Target: virion structural protein from Salacisavirus pssm2, possibly a single domain of it.

Target sequence: MQAVFTTNITIYTGTDFAQTFVLEDTQSNSVMNLNDYTGCAQLKRFESSTKTADFAISFASDRNTGRLSIEMLESVTSTLKPGKYFYDLLLNSPNGTTTRVVEGVALVKKSVTRL

Starting binder sequence: DLPLRVLLLFPEAVYLRNFRRELERAGLAGRREAAERFFRDLYREFEEQNRALYEQVYARVRPEQREDFVRRFQAYYQEQVREFERQKRAFLAQ

A model of the two together, with the target as the first chain:
């Protein structure tokens, strides 16, 4: 089952990771109100494998901005072995509907040294 | 199928924390104040330029073409994030 949006992410071990998503209603062409929404996002080697790590889900303090982030602290990214992973983000509406809003490949790389 | 669209944003707070760690790893903690001014100025210019472009163009795109515009803009935005990272690395190499 495909998600609403497919995008790949890059996680550098030893750094904090975050990606912010803005959700817009395609019928009104305006940002969604995320009041009372919850979310879950996981990193896995394969779809059927046990999870490698959880992303923390954080919503903007103003839920009317349609903004949420998936985050992973440096203390967790430091434990990841480099390689190709998969991730997704599930969003739970207050009425009980669950939607897979984002999916993709997560490429975990060692930190790039400075130029 | 939920009628929604997803846009990407570049979260300043996390990238600033990472930049601070890079300064420490590079032995540049003594230049932290100047480095953070550089970061804030670079981020502000990046965010203002890209948000203004999106808002101005999106309003003028026909409704049936908006999904394609969003996809192309997100590809452009990811390229601009890579350029932001390149300029950050060049500063750290000084």
């Amino acid at each position: 089952m495909q998600a609403v949006f497919t995008t790949n992410i890059t996680i550098y071990t030893g750094t904090d990771f975050a990606q912010t998503f803005v959700l817009e209603d395609t019928q009104s062409n305006s940002v969604m109100n995320l009041n009372d929404y919850t979310g879950c996002a996981q990193l896995k080697r394969f779809e059927s494998s046990t999870k490698t790590a959880d992303f923390a889900i954080s919503f903007a303090s103003d839920r009317n901005t349609g903004r949420l982030s998936i985050e992973m602290l440096e203390s967790v990214t430091s434990t990841l072995k480099p390689g190709k992973y998969f991730y997704d983000l599930l969003l739970n509406s207050p009425n009980g509907t669950t939607t897979r809003v984002v999916e993709g490949v997560a490429l975990v790389k060692k930190s790039v040294t400075r130029l | 199928d939920l009628p929604l669209r997803v846009l990407l944003l570049f979260p300043e707070a996390v990238y600033l924390r990472n930049f601070r760690r890079e300064l420490e790893r590079a032995g540049l903690a003594g230049r932290r104040e100047a480095a953070e001014r550089f970061f804030r100025d670079l981020y502000r210019e990046f965010e203002e330029q890209n948000r203004a472009l999106y808002e101005q163009v999106y309003a003028r795109v026909r409704p049936e073409q908006r999904e394609d515009f969003v996809r192309r803009f997100q590809a452009y935005y990811q390229e601009q994030v890579r350029e932001f990272e390149r300029q950050k690395r060049a500063f750290l190499a000084q």

All structures and binding effects described here are computed predictions, and none has been measured.

## Candidate 1: positions 6 and 21

With V to Y at position 6 and R to Y at position 21 of the binder, computed binding drops sharply. In the starting design, the first reference, strand residue V6 nestles against target F5, F21 and L23, while R21 in the first helix forms a salt bridge with target D16. The variant cannot be placed reliably. Tyrosine may be too bulky at 6, and it removes the charge at 21.

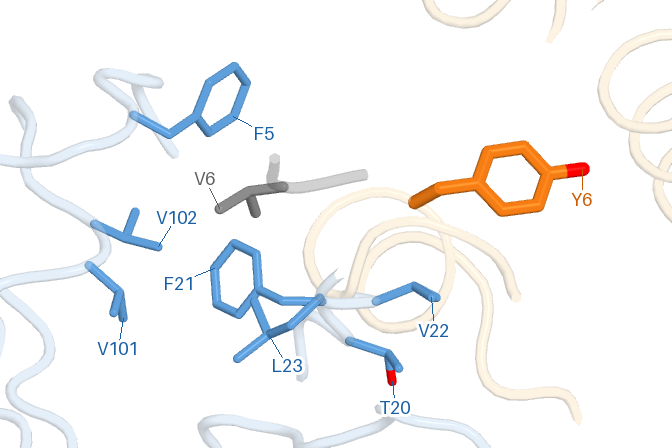
V to Y at 6, overlaid on the earlier pose near target F5, F21 and L23, with the old side chain gray, the new one orange and target residues blue. Throughout, dashed lines are the polar contacts of just the one model drawn; some don't hold up in repeat predictions, and the text doesn't count them.

## Candidate 2: positions 17 and 25

Swapping R to F at position 17 and R to H at position 25 makes the design underperform badly in silico. These first-helix arginines supply a salt bridge to target D16 and a hydrogen bond to the target G14 backbone, respectively. No dependable pose emerges without them, which suggests that this edge favors long, positive side chains.

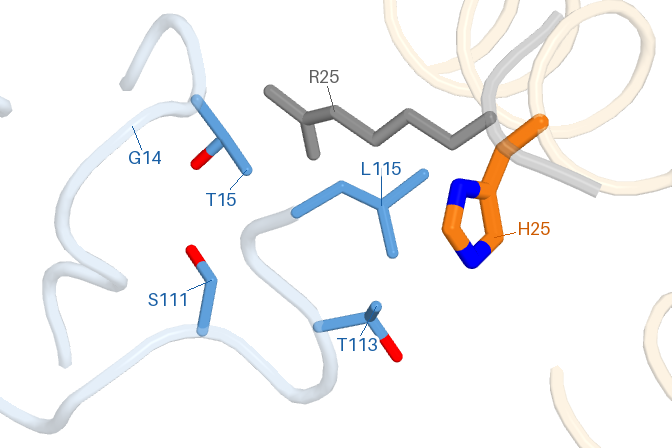
R to H at 25, near target G14 and T15.

## Candidate 3: positions 5 and 93

R to M at position 5, with A to G at position 93, ranks worse and leaves the pose uncertain. Binder R5 pairs its backbone and charge with target E24, rests on T26 and hydrogen-bonds to N29. Methionine cannot reproduce those polar side-chain contacts, a likelier cause than losing A93, which only grazes target L115.

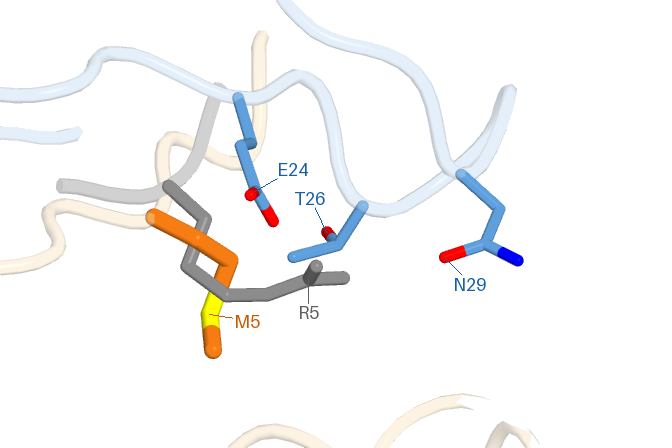
R to M at 5, beside target E24, T26 and N29.

## Candidate 4: positions 7 and 49

Predicted affinity rises with L to I at position 7 and Q to F at position 49, and this becomes the reference. Like leucine, I7 pairs with the target V22 backbone and leans on E24. Position 49, in the second helix, has no lasting target contact either way. Binder L4 gains packing on target V101, but the contacts do not show which swap helps.

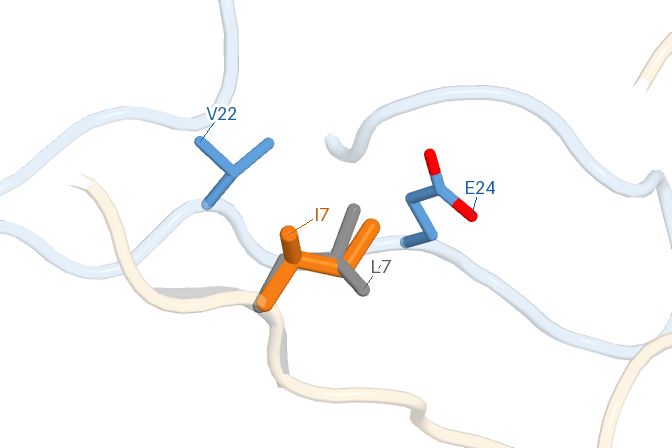
L to I at 7, beside target V22 and E24.

## Candidate 5: positions 7 and 9

The modelled interface deteriorates with I to E at position 7 and L to I at position 9. Both strand residues keep their backbone hydrogen bonds, but E7 puts a negative charge near target E24, a plausible repulsion. I9 also lacks the leucine's contact with target R67, and binder R5 loses its hydrogen bond to target N29.

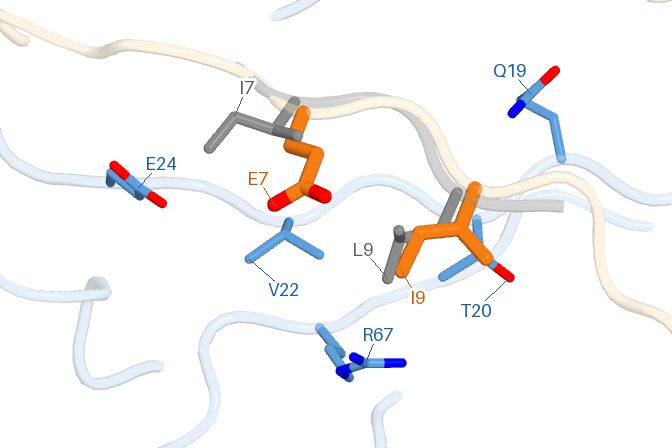
I to E at 7 and L to I at 9, along target T20, V22, E24 and R67.

## Candidate 6: positions 11 and 51

Combining P to E at position 11 with R to L at position 51 sends computed binding down. The charges look favorable: E11 forms a salt bridge with target R67, and L51 removes a positive charge near it. However, the proline's packing on target A18 goes, and its rigidity may matter in the loop after the strand.

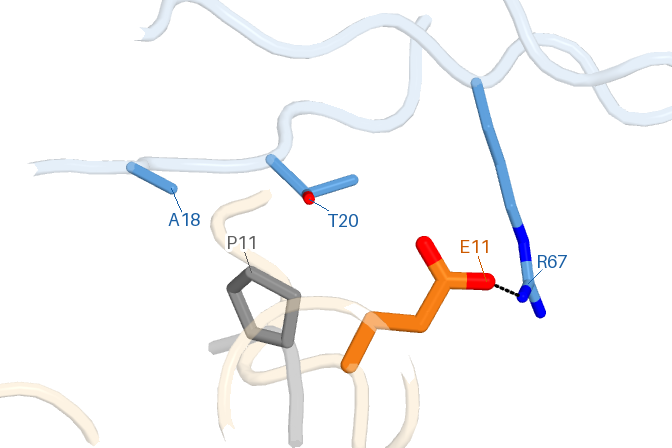
P to E at 11, near target A18 and R67.

## Candidate 7: positions 4 and 11

L to I at position 4, with P to Q at position 11, underperforms in silico. On the strand, I4 keeps target L23 and M32 but loses V4 and V101. Q11 still touches target A18 and adds a hydrogen bond to T20. Once again, replacing the proline accompanies a decline despite a new polar contact.

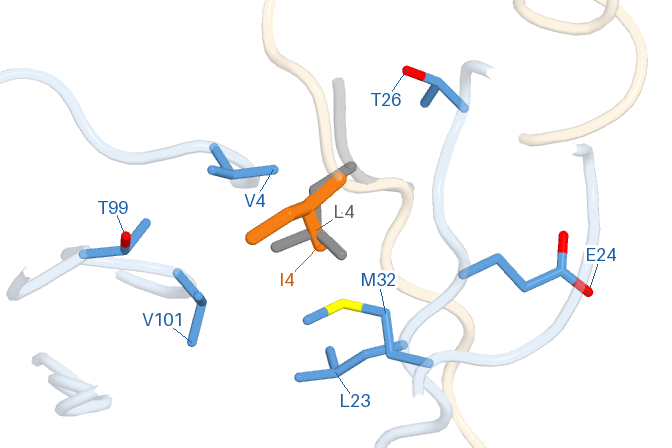
L to I at 4, among target V4, L23, M32 and V101.

## Candidate 8: positions 4 and 9

Pairing L to I at position 4 with L to V at position 9 ranks better, and both swaps carry forward. I4 packs against target V4, L23 and M32. V9 keeps the backbone bonds to target Q19 and T20 but no longer reaches R67. Beta-branched residues favor strands, which may help, although I4 and I9 appear in poorer candidates too. The shared I4 suggests that candidate 7 suffers from Q11 or from lacking V9.

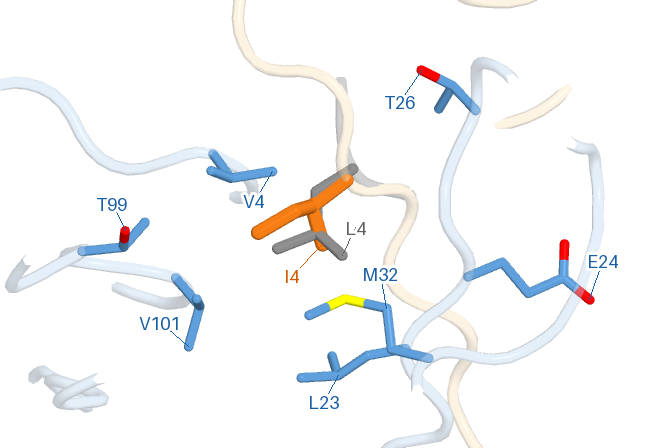
L to I at 4, facing target V4, L23 and M32.

## Candidate 9: positions 5 and 6

Predicted affinity falls steeply with R to E at position 5 and V to Q at position 6, and no reliable pose remains. Glutamate would face target E24 with a like charge in place of a salt bridge. Glutamine would push a polar group into the hydrophobic patch of target F5, F21, L23 and V102.

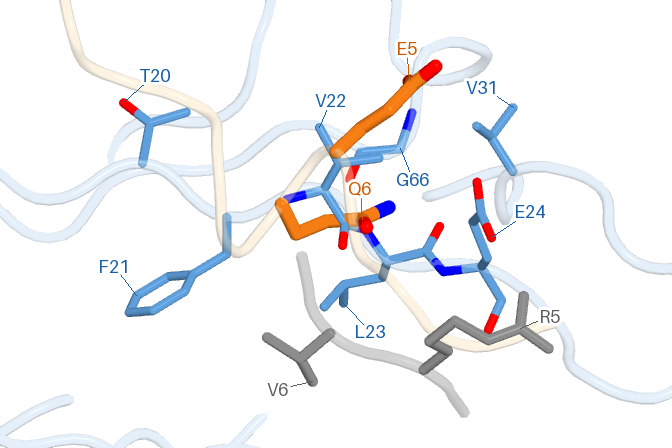
R to E at 5 and V to Q at 6, overlaid on the earlier pose near target F21, L23 and E24.

## Candidate 10: positions 3 and 7

The design ranks worse with P to L at position 3 and I to L at position 7. Just ahead of the strand, P3 makes backbone hydrogen bonds to target T26, whereas L3 only skims it. L7 still touches target V22 but loses the backbone pairing, so the strand appears to loosen.

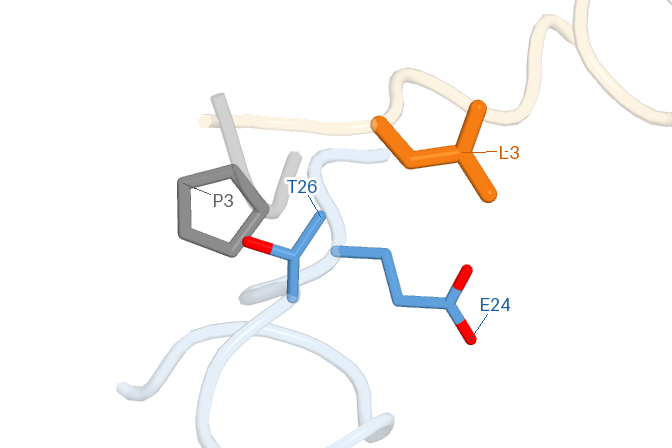
P to L at 3, with the old binder overlaid on the new pose near target E24 and T26.

## Candidate 11: positions 2 and 74

Computed binding goes up with L to N at position 2 and Q to E at position 74, giving a new reference. Where L2 rests on target V4, N2 hydrogen-bonds to the target A3 backbone and, through its own backbone, to T26. Binder E74, in the third helix, keeps its contact with target F5 and adds a hydrogen bond to T7. Either set of polar contacts could contribute.

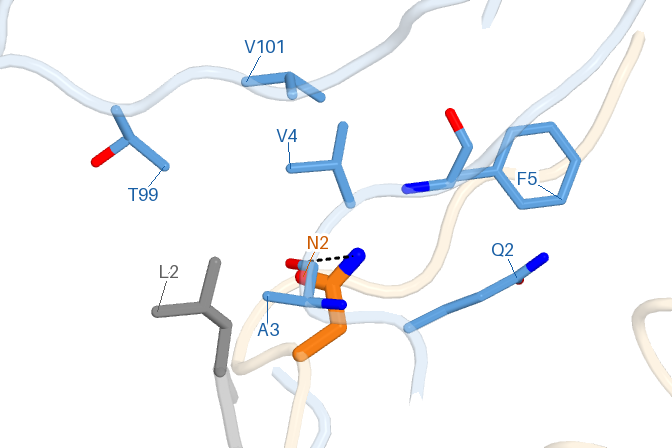
L to N at 2, near target A3 and V4.

## Candidate 12: positions 78 and 92

Q to S at position 78 and L to W at position 92 leave predicted affinity about level, so the reference stays. In the third helix, serine gives up the glutamine's hydrogen bonds to target T7 and N8, while W92 just brushes target R114. Those bonds seem dispensable, unless new packing elsewhere compensates.

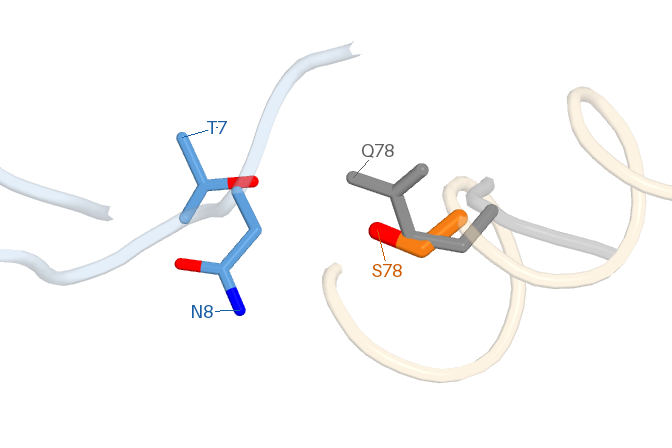
Q to S at 78, near target T7 and N8.

## Candidate 13: positions 6 and 54

With V to R at position 6 and Y to R at position 54, the modelled interface deteriorates severely and the pose becomes unreliable. Arginine would force a large charged group into the hydrophobic site around target F5 and F21. The second helix also gives up the tyrosine that hydrogen-bonds to target E24.

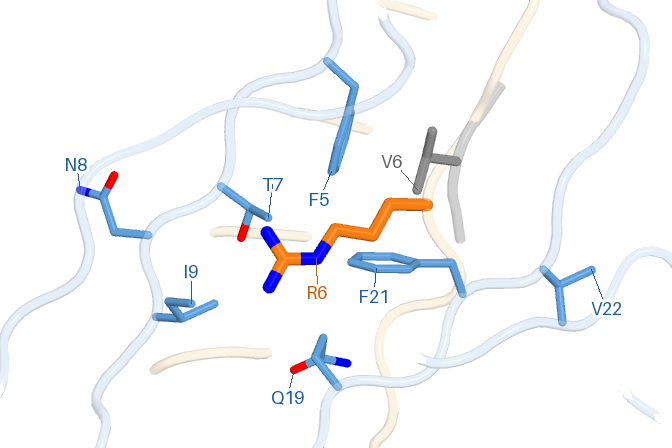
V to R at 6, overlaid on the earlier pose near target F5 and F21.

## Candidate 14: positions 17 and 21

R to K at position 17, with R to F at position 21, ranks far worse. K17 preserves the salt bridge to target D16, but F21 in the binder loses its own and finds no stable partner. Together with candidate 1, this points toward a need for positive charge at 21, though neither isolates it.

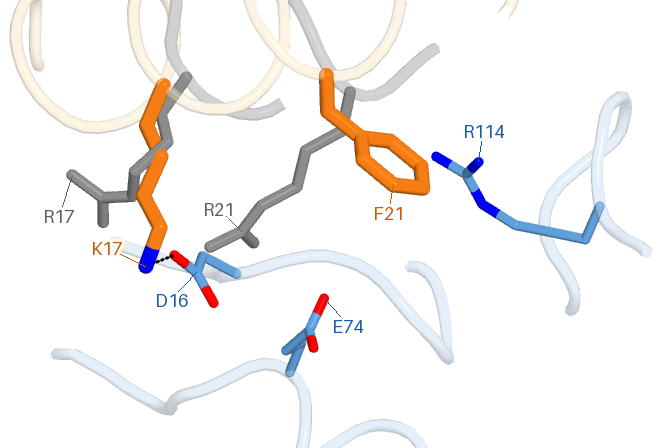
R to K at 17 and R to F at 21, near target D16 and E74.

## Candidate 15: positions 7 and 12

The design with I to L at position 7 and E to F at position 12 outperforms the reference in silico and replaces it. L7 keeps its backbone bond to target V22 but leaves E24, and first-helix position 12 has no persistent target contact before or after. The pose shifts, bringing binder N2 and V6 onto target V4, and N18 onto target T15. F12 may act indirectly, but the cause is unresolved.

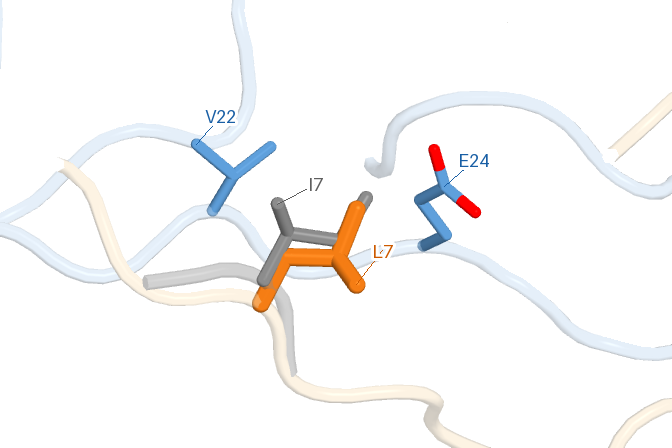
I to L at 7, near target V22 and E24.

## Candidate 16: positions 3 and 78

P to L at position 3 and Q to E at position 78 bring a large fall in computed binding. L3 retains the backbone bonds to target T26, and neither residue at 78 holds a target contact. Binder V6, L8 and N18 lose some packing, but the contacts hardly explain so large a decline.

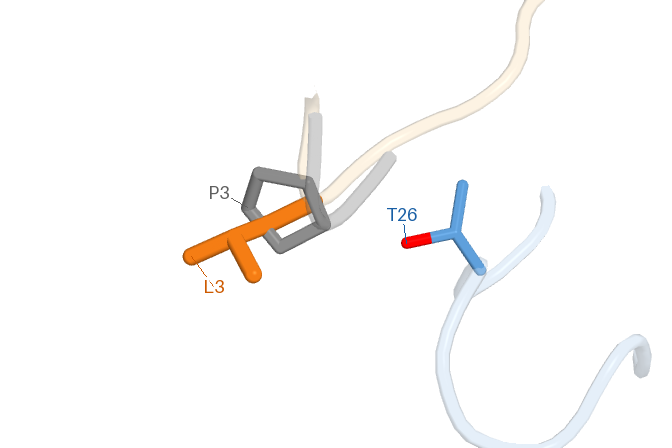
P to L at 3, beside target T26.

## Candidate 17: positions 14 and 53

Predicted affinity falls with V to T at position 14 and L to N at position 53. T14, in the first helix, touches target D16, F17 and A18 just as valine does. N53, in the second, loses a faint contact with target F5, and the pose moves. Both swaps add polarity, which may weaken hydrophobic packing at the interface or within the binder.

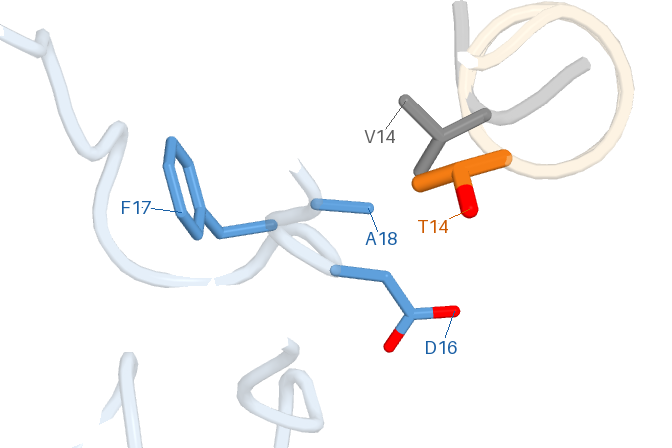
V to T at 14, against target D16, F17 and A18.

## Candidate 18: positions 22 and 66

The ranking holds roughly steady with E to R at position 22 and R to K at position 66, and neither is kept. R22, in the first helix, lies against target T113, where glutamate only grazes L115. Position 66, in the third helix, stays without a regular partner. Both sites look peripheral.

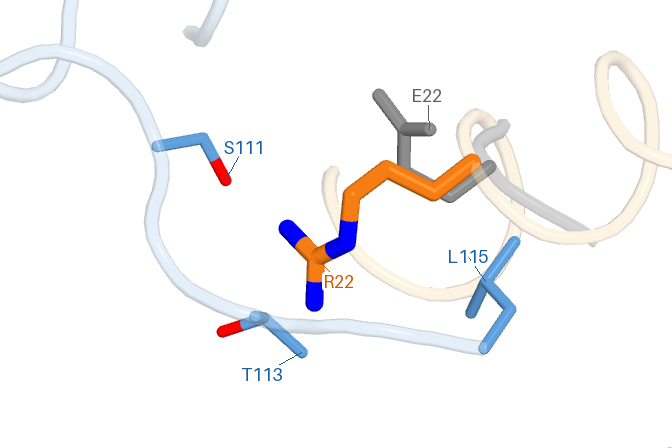
E to R at 22, near target T113 and L115.

## Candidate 19: positions 3 and 30

With P to L at position 3 and G to P at position 30, computed binding is essentially unchanged, and the reference stands. L3 keeps the backbone bonds to target T26 and adds packing on Q27, while loop position 30 remains out of steady contact. Leucine is thus tolerated here, which makes E78 the likelier culprit in candidate 16.

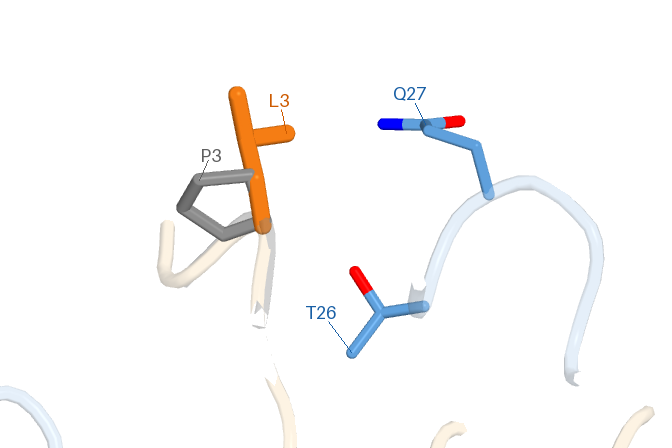
P to L at 3, beside target T26 and Q27.

## The final design

Candidate 15 is the best overall and ranks far better than the start, with a confidently predicted interface. It carries N2, I4, V9, F12, F49 and E74, with position 7 back at leucine.

Final binder sequence: DNPIRVLLVFPFAVYLRNFRRELERAGLAGRREAAERFFRDLYREFEEFNRALYEQVYARVRPEQREDFVRRFEAYYQEQVREFERQKRAFLAQ

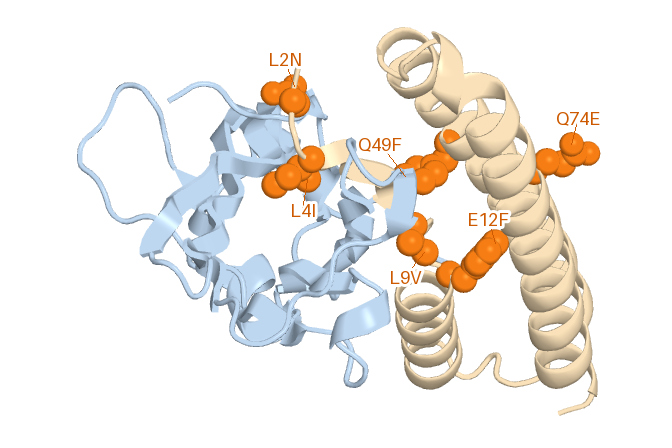
The whole final complex, with the target pale blue, the binder pale orange and side chains that differ from the start as orange spheres.

## What the target wants

The predictions favor a binder whose positions 3 to 9 pair backbone to backbone with target T20, V22, E24 and T26. Aliphatic side chains at 4, 6 and 8 cover the hydrophobic surface of target V4, F5, F21, L23 and M32. Position 6 does best as a compact valine, since every candidate with a larger or more polar residue there loses its pose. Arginine suits 5, opposite target E24, while 7 accepts leucine or isoleucine and 9 accepts valine.

In the first helix, the models favor valine at 14 and arginines at 17, 21 and 25, facing the acidic target residues D16 and E74. Proline at 11 seems worth keeping.

The predictions argue against acidic residues at 5, 7 and probably 78, and against aromatics in place of the helix arginines. Because all swaps come in pairs, these single-position preferences remain inferences.